A Three-Helix Minibinder on the UPF0102 Protein A2Y33_03035

The target is A2Y33_03035, a protein from an unclassified member of the Spirochaetota. It belongs to UPF0102, a family named as uncharacterized, and the chain used here may be one domain of it. The binder is a minibinder of 64 residues. The structures and the binding changes described here are all computed by a model that judges predicted interfaces; none is measured.

Target sequence: MAKSNKAFGDYGEDIAGRYLEGLGYRLLAKNYRNRYGEIDLILLDNGVLVLAEVKIRRNPDDAGLEDTISMTKIKKILKCAEIYLEGNVVEFKEMRIDAVLVLEGSGAQRINHIKDIY

Starting binder sequence: MDPDEAALEAAEEAEGDPELALRILMSRFRPIWREALRRGREANRRTQRVFFRLVRRLFRAFDR

Computed backbone of the complex, before any changes:
């Protein structure tokens, strides 16, 4: 059964979520969407609210985070987070935006986690 | 601090660069988040509302 690009993106978010949980992060929401946009992962890292953008690549030649998170995407993430926090009580001591790149094209998964990209 | 004043200060320090303005605003909020958490749940929620109001005003200032 062929997988859509959406299914591949969801797979990448699962990998990134499990990776961050293995580091001790607490996953609050995955693939959160509203009318303003989406946030791939919402987590807590020792009281820090982490809004994570996940990118997954099949081909290592396309690899890397050469595609920085654009200001347009940051605006959508923050607008989306505001709505999330209105409906979900979360206490935190800091807010951070991270990027997680998942690479599958070298036999084993490689993860490049860049904290506080903004 | 007045929310409009904080947004204006970030914009002025950034000299019209919206990415830098947002980075400055987030940086200025780091100690504010910590103090709000120390004060309790209601203070943290109030600070969330203030922060997002500032973010919205900052984005509006750069969309003109």
């Amino acid at each position: 059964m062929a997988k859509s690009n959406k299914a591949f993106g969801d797979y990448g978010e699962d990998i990134a979520g499990r990776y961050l949980e293995g580091l001790g992060y607490r996953l609050l929401a995955k693939n959160y969407r509203n009318r303003y946009g989406e946030i791939d992962l919402i987590l807590l890292d020792n009281g820090v609210l982490v809004l994570a953008e996940v990118k997954i690549r099949r081909n290592p030649d396309d690899a890397g985070l050469e595609d920085t998170i654009s200001m347009t995407k940051i605006k959508k993430i923050l607008k989306c987070a505001e709505i999330y926090l209105e409906g979900n009580v979360v206490e935190f001591k800091e807010m951070r935006i991270d990027a997680v790149l998942v690479l599958e094209g070298s036999g084993a998964q490689r993860i490049n986690h860049i904290k506080d990209i903004y | 601090m007045d929310p409009d004043e904080a947004a204006l200060e970030a914009a002025e320090e950034a000299e019209g660069d919206p990415e830098l303005a947002l980075r400055i605003l987030m940086s200025r909020f780091r100690p504010i988040w910590r103090e709000a958490l120390r004060r309790g749940r209601e203070a943290n929620r109030r600070t969330q509302r203030v922060f997002f109001r500032l973010v919205r005003r900052l984005f509006r200032a750069f969309d003109r």

The site on the target combines a greasy patch with a charged rim. Met71, Ile74, Leu78, Ala81 and Leu85 lie on helices, Met95 is on a strand, and Tyr118 is in a loop. Around them stand Lys75, Glu82, Lys93, Glu91, Glu94 and Asp116. The loop from Asn88 to Glu94 also offers backbone groups for hydrogen bonding.

The starting binder meets this site with its second and third helices. On helix 2, Glu19, Leu22, Arg23 and Met26 touch the target's Tyr118, Arg30 pairs with Glu94 and Asp116, and Trp33 and Leu37 cover the loop around Phe92. On helix 3, Arg41 pairs with Glu91, Asn44 and Gln48 hydrogen-bond through their side chains to the backbone of Phe92 and Val90, and Phe51, Phe52, Val55 and Phe59 cover the greasy patch. Arg56 pairs with Glu82, and Asp63 with Lys75.

The first mutant has proline in place of Glu19 and leucine in place of Phe52, and compared with the starting design it is predicted to reduce affinity for the target strongly. The starting design stays the running best. Glu19 rests against Tyr118, while Phe52 spans Leu78, Ala81, Glu82, Leu85 and Met95. The model settles on no reliable pose for the mutant, so its new contacts cannot be read. Leucine is smaller than phenylalanine and may fill this broad patch less well, but the two mutations are not separated.

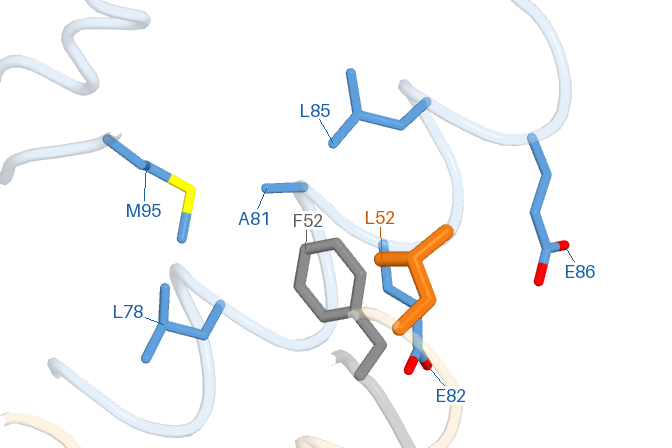
Leucine in place of the binder's Phe52, with the old side chain in gray, the new one in orange, and target residues Leu78, Ala81, Glu82, Leu85, Glu86 and Met95 in blue. In every panel, a dashed line is a polar contact in that particular model; some don't hold up in repeat predictions, and the text doesn't count them.

If arginine is put in place of Leu37 and leucine in place of Gln48, binding to the target is likely to be poorer. The running best is unchanged. Arg37 still touches Glu91, Phe92 and Lys93, as Leu37 does. Leu48 keeps Phe92 and adds Leu85, but cannot make the side-chain hydrogen bond to the backbone of Val90. Asn44 also loses its bond to Phe92, and Arg30 its salt bridge with Glu94. The lost polar contacts probably outweigh the added greasy one, and a positive charge beside Lys93 may not help.

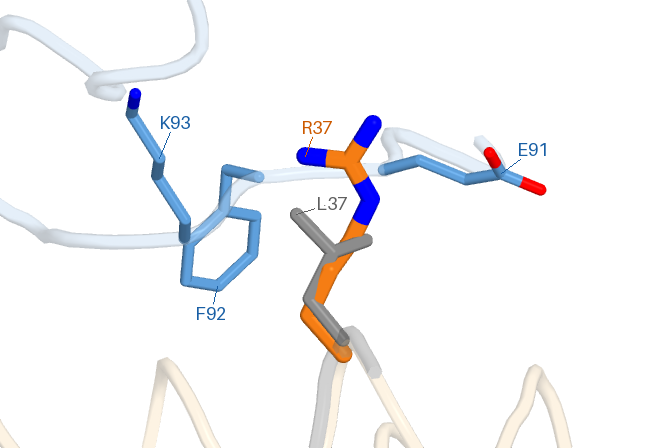
Arginine in place of the binder's Leu37, shown with target residues Glu91, Phe92 and Lys93.

When phenylalanine replaces both Asn44 and Val55 in the running best, predicted binding to the target is weakened, and neither mutation is kept. Phe44 lies against Glu91 and Phe92 but gives up the hydrogen bond that Asn44 makes to the backbone of Phe92. Phe55 reaches Lys75 as well as Leu78. Elsewhere, Gln48 loses its bond to Val90, and Leu37 its contact with Phe92. One likely reason is that a bulky, nonpolar ring at position 44 cannot replace the polar group the loop was using.

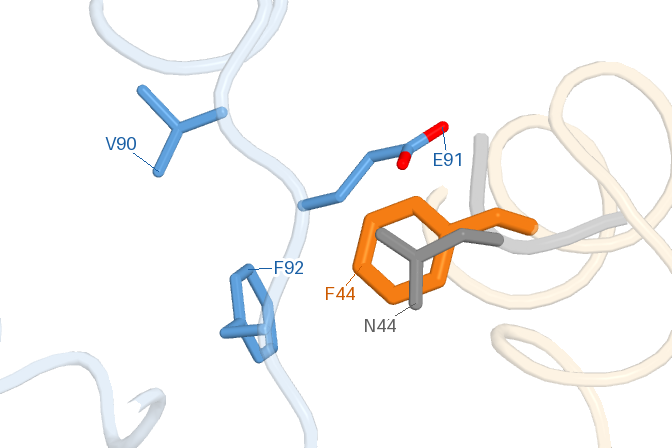
Phenylalanine in place of the binder's Asn44, shown with target residues Val90, Glu91 and Phe92.

The mutant with isoleucine in place of Asn44 and leucine in place of Phe51 is annotated, by prediction, as strongly affinity-lowering. The running best stands. Before the change, Asn44 bonds to the backbone of Phe92 and Phe51 packs against Met95. No trustworthy pose is predicted afterwards. Isoleucine has no side-chain group for that hydrogen bond, which may be part of the cause; the share due to position 51 is unknown.

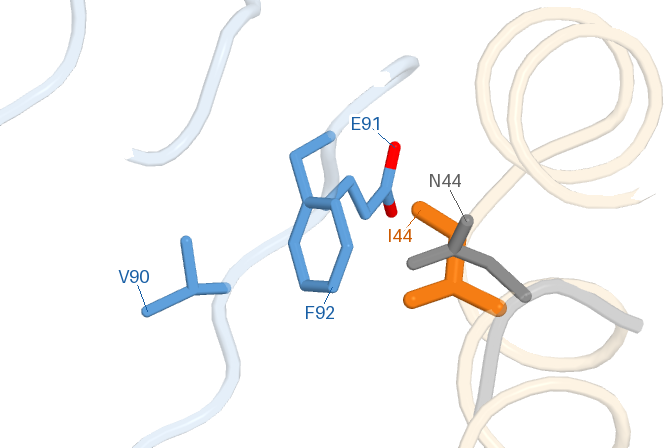
Isoleucine in place of the binder's Asn44, laid onto the earlier design's pose, with target residues Val90, Glu91 and Phe92.

Proline in place of Glu19 together with phenylalanine in place of Met26 is predicted, compared with the running best, to enhance affinity for the target. This mutant becomes the running best. Met26 touches only Tyr118, whereas Phe26 touches Leu78, Met95 and Tyr118. Pro19 leaves Tyr118 for Met71, and neighboring Pro18 now meets Met71 too. The gain plausibly comes from more nonpolar contact, with an aromatic ring suited to this greasy pocket, though the pair is not resolved into its parts.

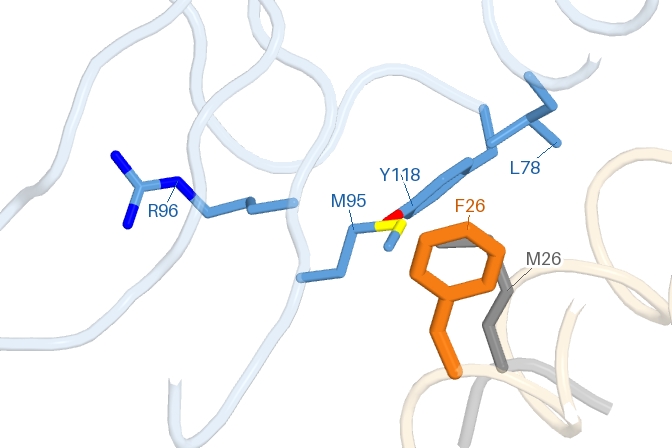
Phenylalanine in place of the binder's Met26, shown with target residues Leu78, Met95, Arg96 and Tyr118.

If glutamate is put in place of Phe26 and alanine in place of Gln48, binding to the target is likely to be much poorer. The running best is retained. Phe26 sits among Leu78, Met95 and Tyr118, and Gln48 bonds to the backbone of Val90 while resting on Phe92. The mutant has no dependable predicted pose. A charged group among greasy neighbors is a likely cause, and alanine also lacks the hydrogen-bonding group of glutamine.

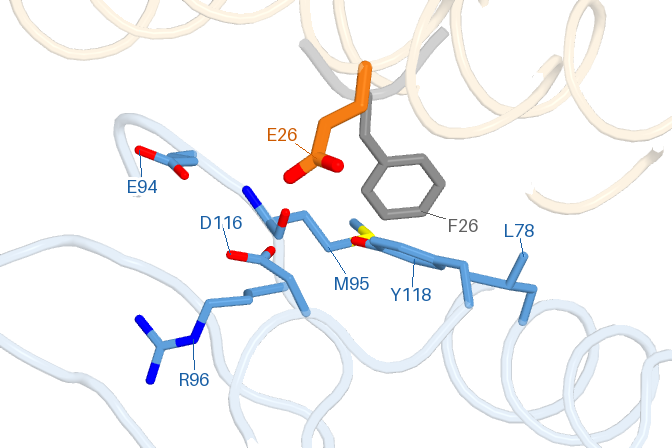
Glutamate in place of the binder's Phe26, laid onto the earlier design's pose, with target residues Leu78, Glu94, Met95, Arg96, Asp116 and Tyr118.

When glutamate in place of Pro18 and alanine in place of Arg28 are introduced into the running best, predicted binding to the target is greatly weakened, and the mutant is set aside. Pro18 touches Met71 near the start of helix 2; Arg28 has no steady contact with the target. With no reliable pose for the mutant, the contacts do not explain the size of the loss. Glutamate is a charged partner for a nonpolar methionine, which may contribute.

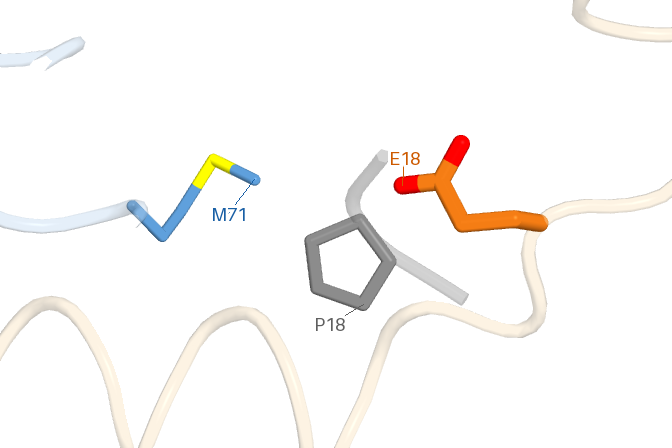
Glutamate in place of the binder's Pro18, laid onto the earlier design's pose, with target residue Met71.

The mutant with leucine in place of Arg23 and methionine in place of Phe51 is annotated as strongly affinity-lowering in the predictions. The running best does not change. Arg23 lies against Tyr118 and Phe51 against Met95. Again the model offers no firm pose. Both replacements are nonpolar, so greasiness alone does not seem enough here; leucine loses arginine's charge and methionine loses the aromatic ring.

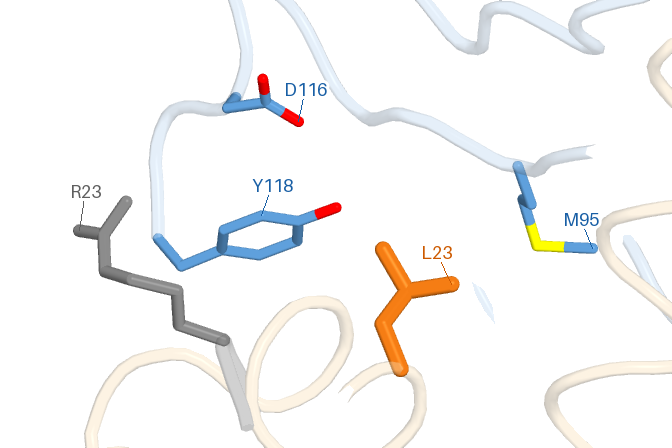
Leucine in place of the binder's Arg23, laid onto the earlier design's pose, with target residues Met95, Asp116 and Tyr118.

Glutamate in place of Pro18 with alanine in place of Leu37 is predicted, compared with the running best, to reduce affinity for the target. The running best is kept. Glu18 still touches Met71 and gains a salt bridge with Lys75. Ala37 still touches Lys93, as Leu37 does. The new salt bridge evidently does not make up for the rest, and the smaller alanine probably covers less surface.

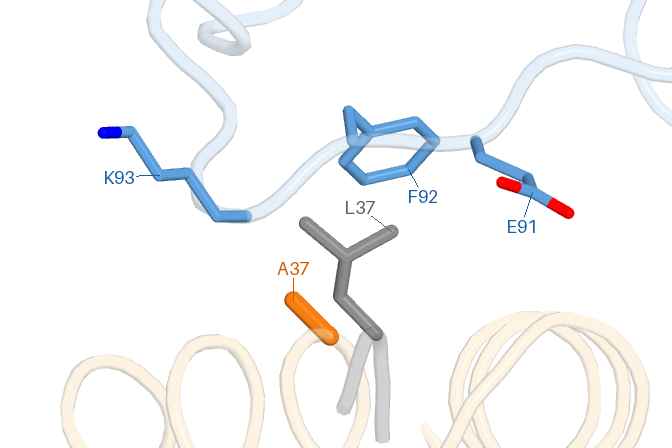
Alanine in place of the binder's Leu37, shown with target residues Glu91, Phe92 and Lys93.

If threonine is put in place of Leu22 and lysine in place of Arg30, binding to the target is likely to be much poorer, and the running best remains. Leu22 packs among Met71, Ile74 and Tyr118, while Arg30 pairs with Glu94. No pose can be trusted for the mutant. Threonine is smaller and more polar than leucine, a plausible mismatch for a greasy pocket, whereas lysine at least preserves the positive charge.

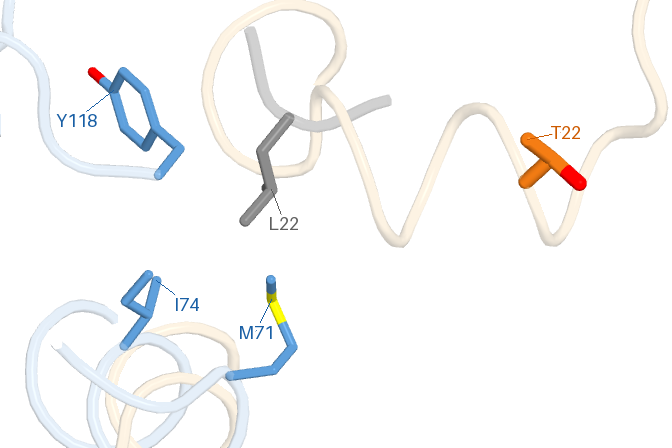
Threonine in place of the binder's Leu22, laid onto the earlier design's pose, with target residues Met71, Ile74 and Tyr118.

When lysine replaces Arg30 and valine replaces Trp33 in the running best, predicted binding to the target is weakened, and neither is carried forward. Lys30 keeps both the contact and the salt bridge with Glu94. Val33 keeps Phe92 and Lys93 but loses Glu94, which Trp33 also touches. Arg45 gains a contact with Val89. The likelier weakness is at position 33, where a small side chain without a ring replaces a large aromatic one.

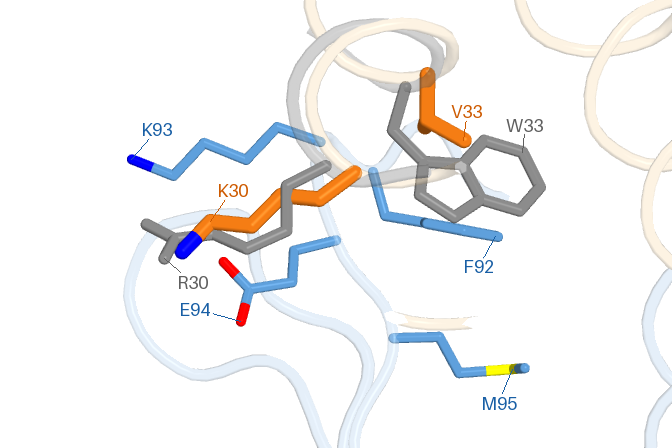
Valine in place of the binder's Trp33 and lysine in place of Arg30, shown with target residues Phe92, Lys93, Glu94 and Met95.

The mutant with phenylalanine in place of Trp33 and serine in place of Val50 is annotated as affinity-enhancing, again as a prediction. It becomes the running best. Phe33 keeps Phe92 and Lys93 and gives up Glu94. Position 50 has no steady target contact before or after. Arg23 gains a side-chain hydrogen bond to the backbone of Tyr118, and Asn44 now also touches Glu91, while Leu22 loses Tyr118. Phenylalanine may suit the loop because it is smaller than tryptophan yet still aromatic, but serine's share is unknown.

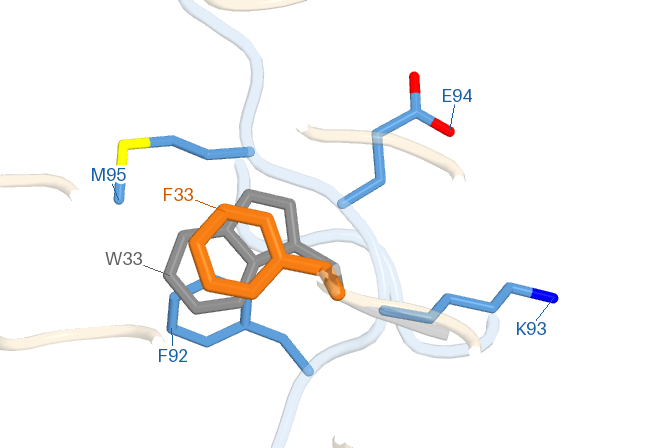
Phenylalanine in place of the binder's Trp33, shown with target residues Phe92, Lys93, Glu94 and Met95.

Glutamate in place of Pro18 with alanine in place of Arg28, a pair already seen, is tried on the new running best and is predicted to reduce affinity for the target strongly. The running best holds. Pro18 still contacts Met71, Arg28 still has no steady contact, and the mutant still lacks a confident pose. The changed background does not rescue the pair, and the contacts leave the reason open.

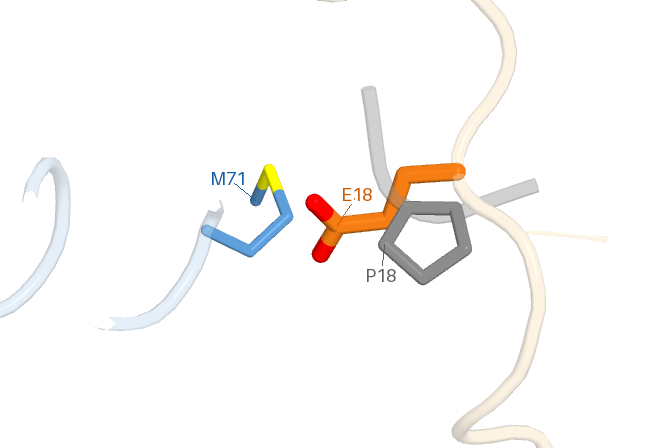
Glutamate in place of the binder's Pro18, laid onto the earlier design's pose, with target residue Met71.

If glutamate in place of Pro18 and alanine in place of Leu37 are likewise made again in this background, binding to the target is likely to be poorer. The running best is not replaced. Glu18 keeps Met71 and pairs with Lys75, and Arg30 gains a salt bridge with Asp116. Against that, Ala37 loses Glu91, keeping only Lys93, and Val55 loses Leu78. The shorter side chain at position 37 probably costs contact that the added charge pairs do not repay.

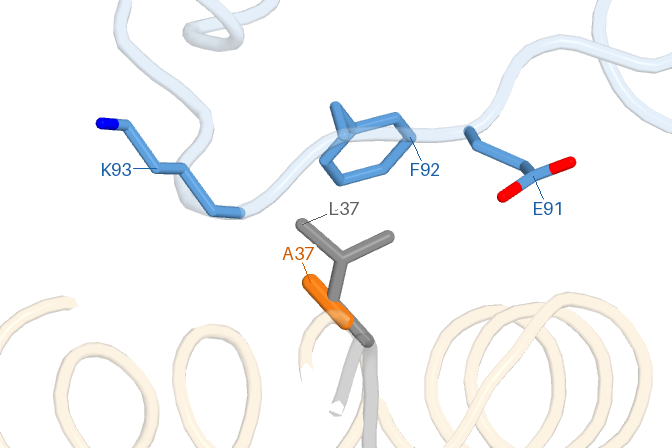
Alanine in place of the binder's Leu37, shown with target residues Glu91, Phe92 and Lys93.

When glutamate in place of Pro18 and leucine in place of Ile32 are introduced into the running best, predicted binding to the target is weakened, and the running best stays. Glu18 touches Met71 and pairs with Lys75. Position 32 has no steady target contact with either residue. Leu37 gains Phe92, but Val55 loses Leu78. That lost nonpolar contact may matter more than the surface salt bridge.

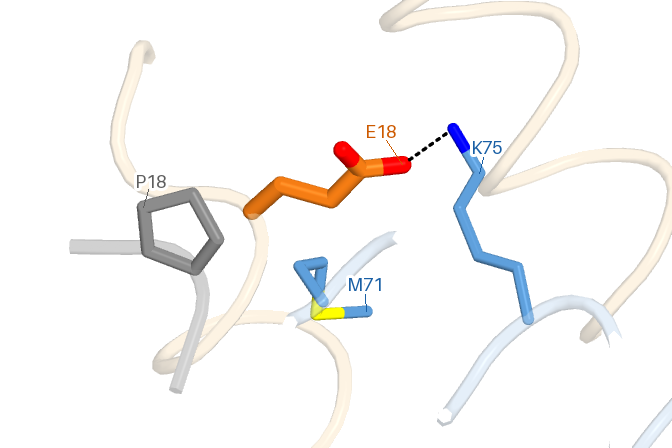
Glutamate in place of the binder's Pro18, shown with target residues Met71 and Lys75.

The mutant with glutamate in place of both Pro18 and Arg39 is annotated as affinity-lowering by prediction, and is not kept. Glu18 makes the same contact with Met71 and the same salt bridge with Lys75. Position 39 touches nothing steadily before or after, though its charge is reversed. Val55 again loses Leu78, a small nonpolar loss that may contribute.

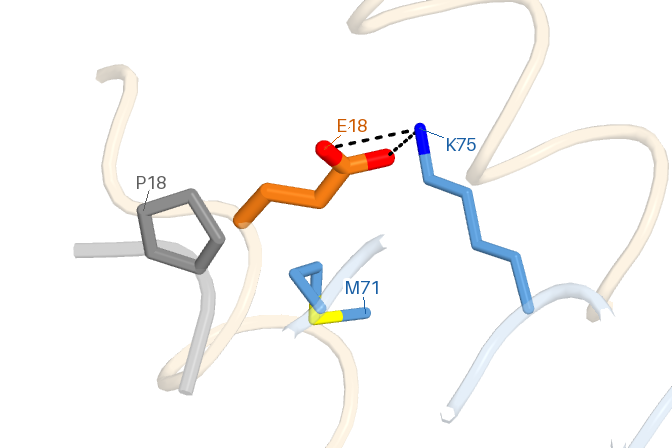
Glutamate in place of the binder's Pro18, shown with target residues Met71 and Lys75.

Alanine in place of Arg34 with aspartate in place of Phe59 is predicted, compared with the running best, to reduce affinity for the target strongly. The running best survives. Arg34 lies against Lys93 despite their like charges, and Ala34 has almost no contact there. Asp59 gains a salt bridge with Lys75 but loses Met71, which Phe59 covers. Arg23 also loses its hydrogen bond to Tyr118, and Val55 its contact with Leu78. Replacing a large aromatic side chain with a small charged one in a greasy area is the likeliest problem.

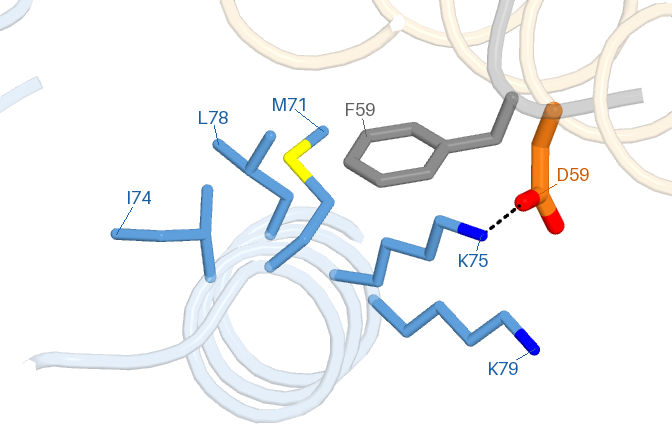
Aspartate in place of the binder's Phe59, shown with target residues Met71, Ile74, Lys75, Leu78 and Lys79.

If glutamate is put in place of Ala6 and isoleucine in place of Pro19, binding to the target is likely to be much poorer, and the running best is unchanged. Position 6, on helix 1, has no steady target contact with either residue. Ile19 still touches Met71, as Pro19 does, and Phe59 even gains Leu78. The contacts do not explain this large predicted loss.

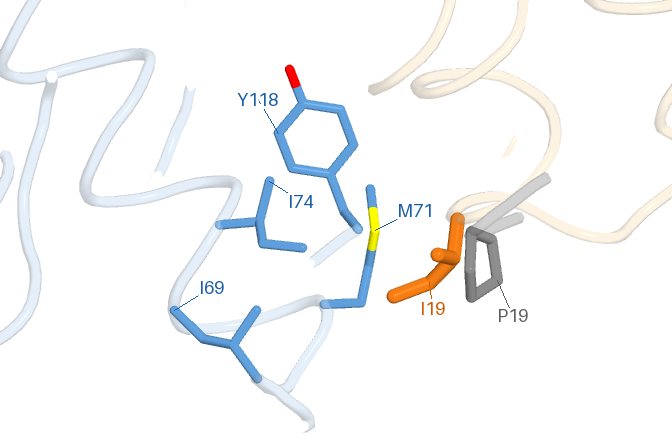
Isoleucine in place of the binder's Pro19, shown with target residues Ile69, Met71, Ile74 and Tyr118.

The overall best is therefore the mutant carrying Pro19, Phe26, Phe33 and Ser50, which is predicted to bind far better than the starting design.

Final binder sequence: MDPDEAALEAAEEAEGDPPLALRILFSRFRPIFREALRRGREANRRTQRSFFRLVRRLFRAFDR

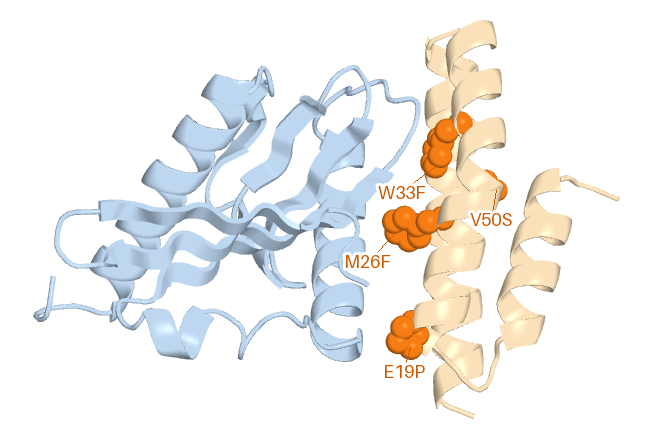
The whole final complex, with the target in pale blue, the binder in pale orange, and the side chains that differ from the start as orange spheres.

What this target wants, as far as the predictions go, is a greasy center with matched polar contacts around it. For the patch formed by Met71, Leu78, Leu85, Met95 and Tyr118, they favor leucine at position 22 and phenylalanine at 26, 51, 52 and 59. Smaller, more polar or charged replacements there all occur in mutants predicted to be worse, though always alongside a second mutation. Phenylalanine also looks best at position 33, where tryptophan ranks lower and valine appears in a weaker mutant.

Along the loop from Val89 to Glu94, the predictions favor side chains that can hydrogen-bond to the backbone: asparagine at 44 and glutamine at 48. Nonpolar substitutes at either place coincide with predicted losses. Leucine at 37 is preferred over arginine and alanine in the pairs tried. Arginines at 23, 30, 41 and 56 suit the hydrogen bond to Tyr118 and the acidic Glu94, Glu91 and Glu82; lysine at 30 can keep the salt bridge, but its own effect is unresolved.

Near Met71, prolines at 18 and 19 are favored. Glutamate at 18 is best avoided, since every mutant containing it is predicted to be worse even when it pairs with Lys75, although it is never tested alone. The broader caution is that a new salt bridge is not a reliable trade for lost nonpolar contact, and that positions without target contact, such as 6 and 28, should not be assumed harmless to change.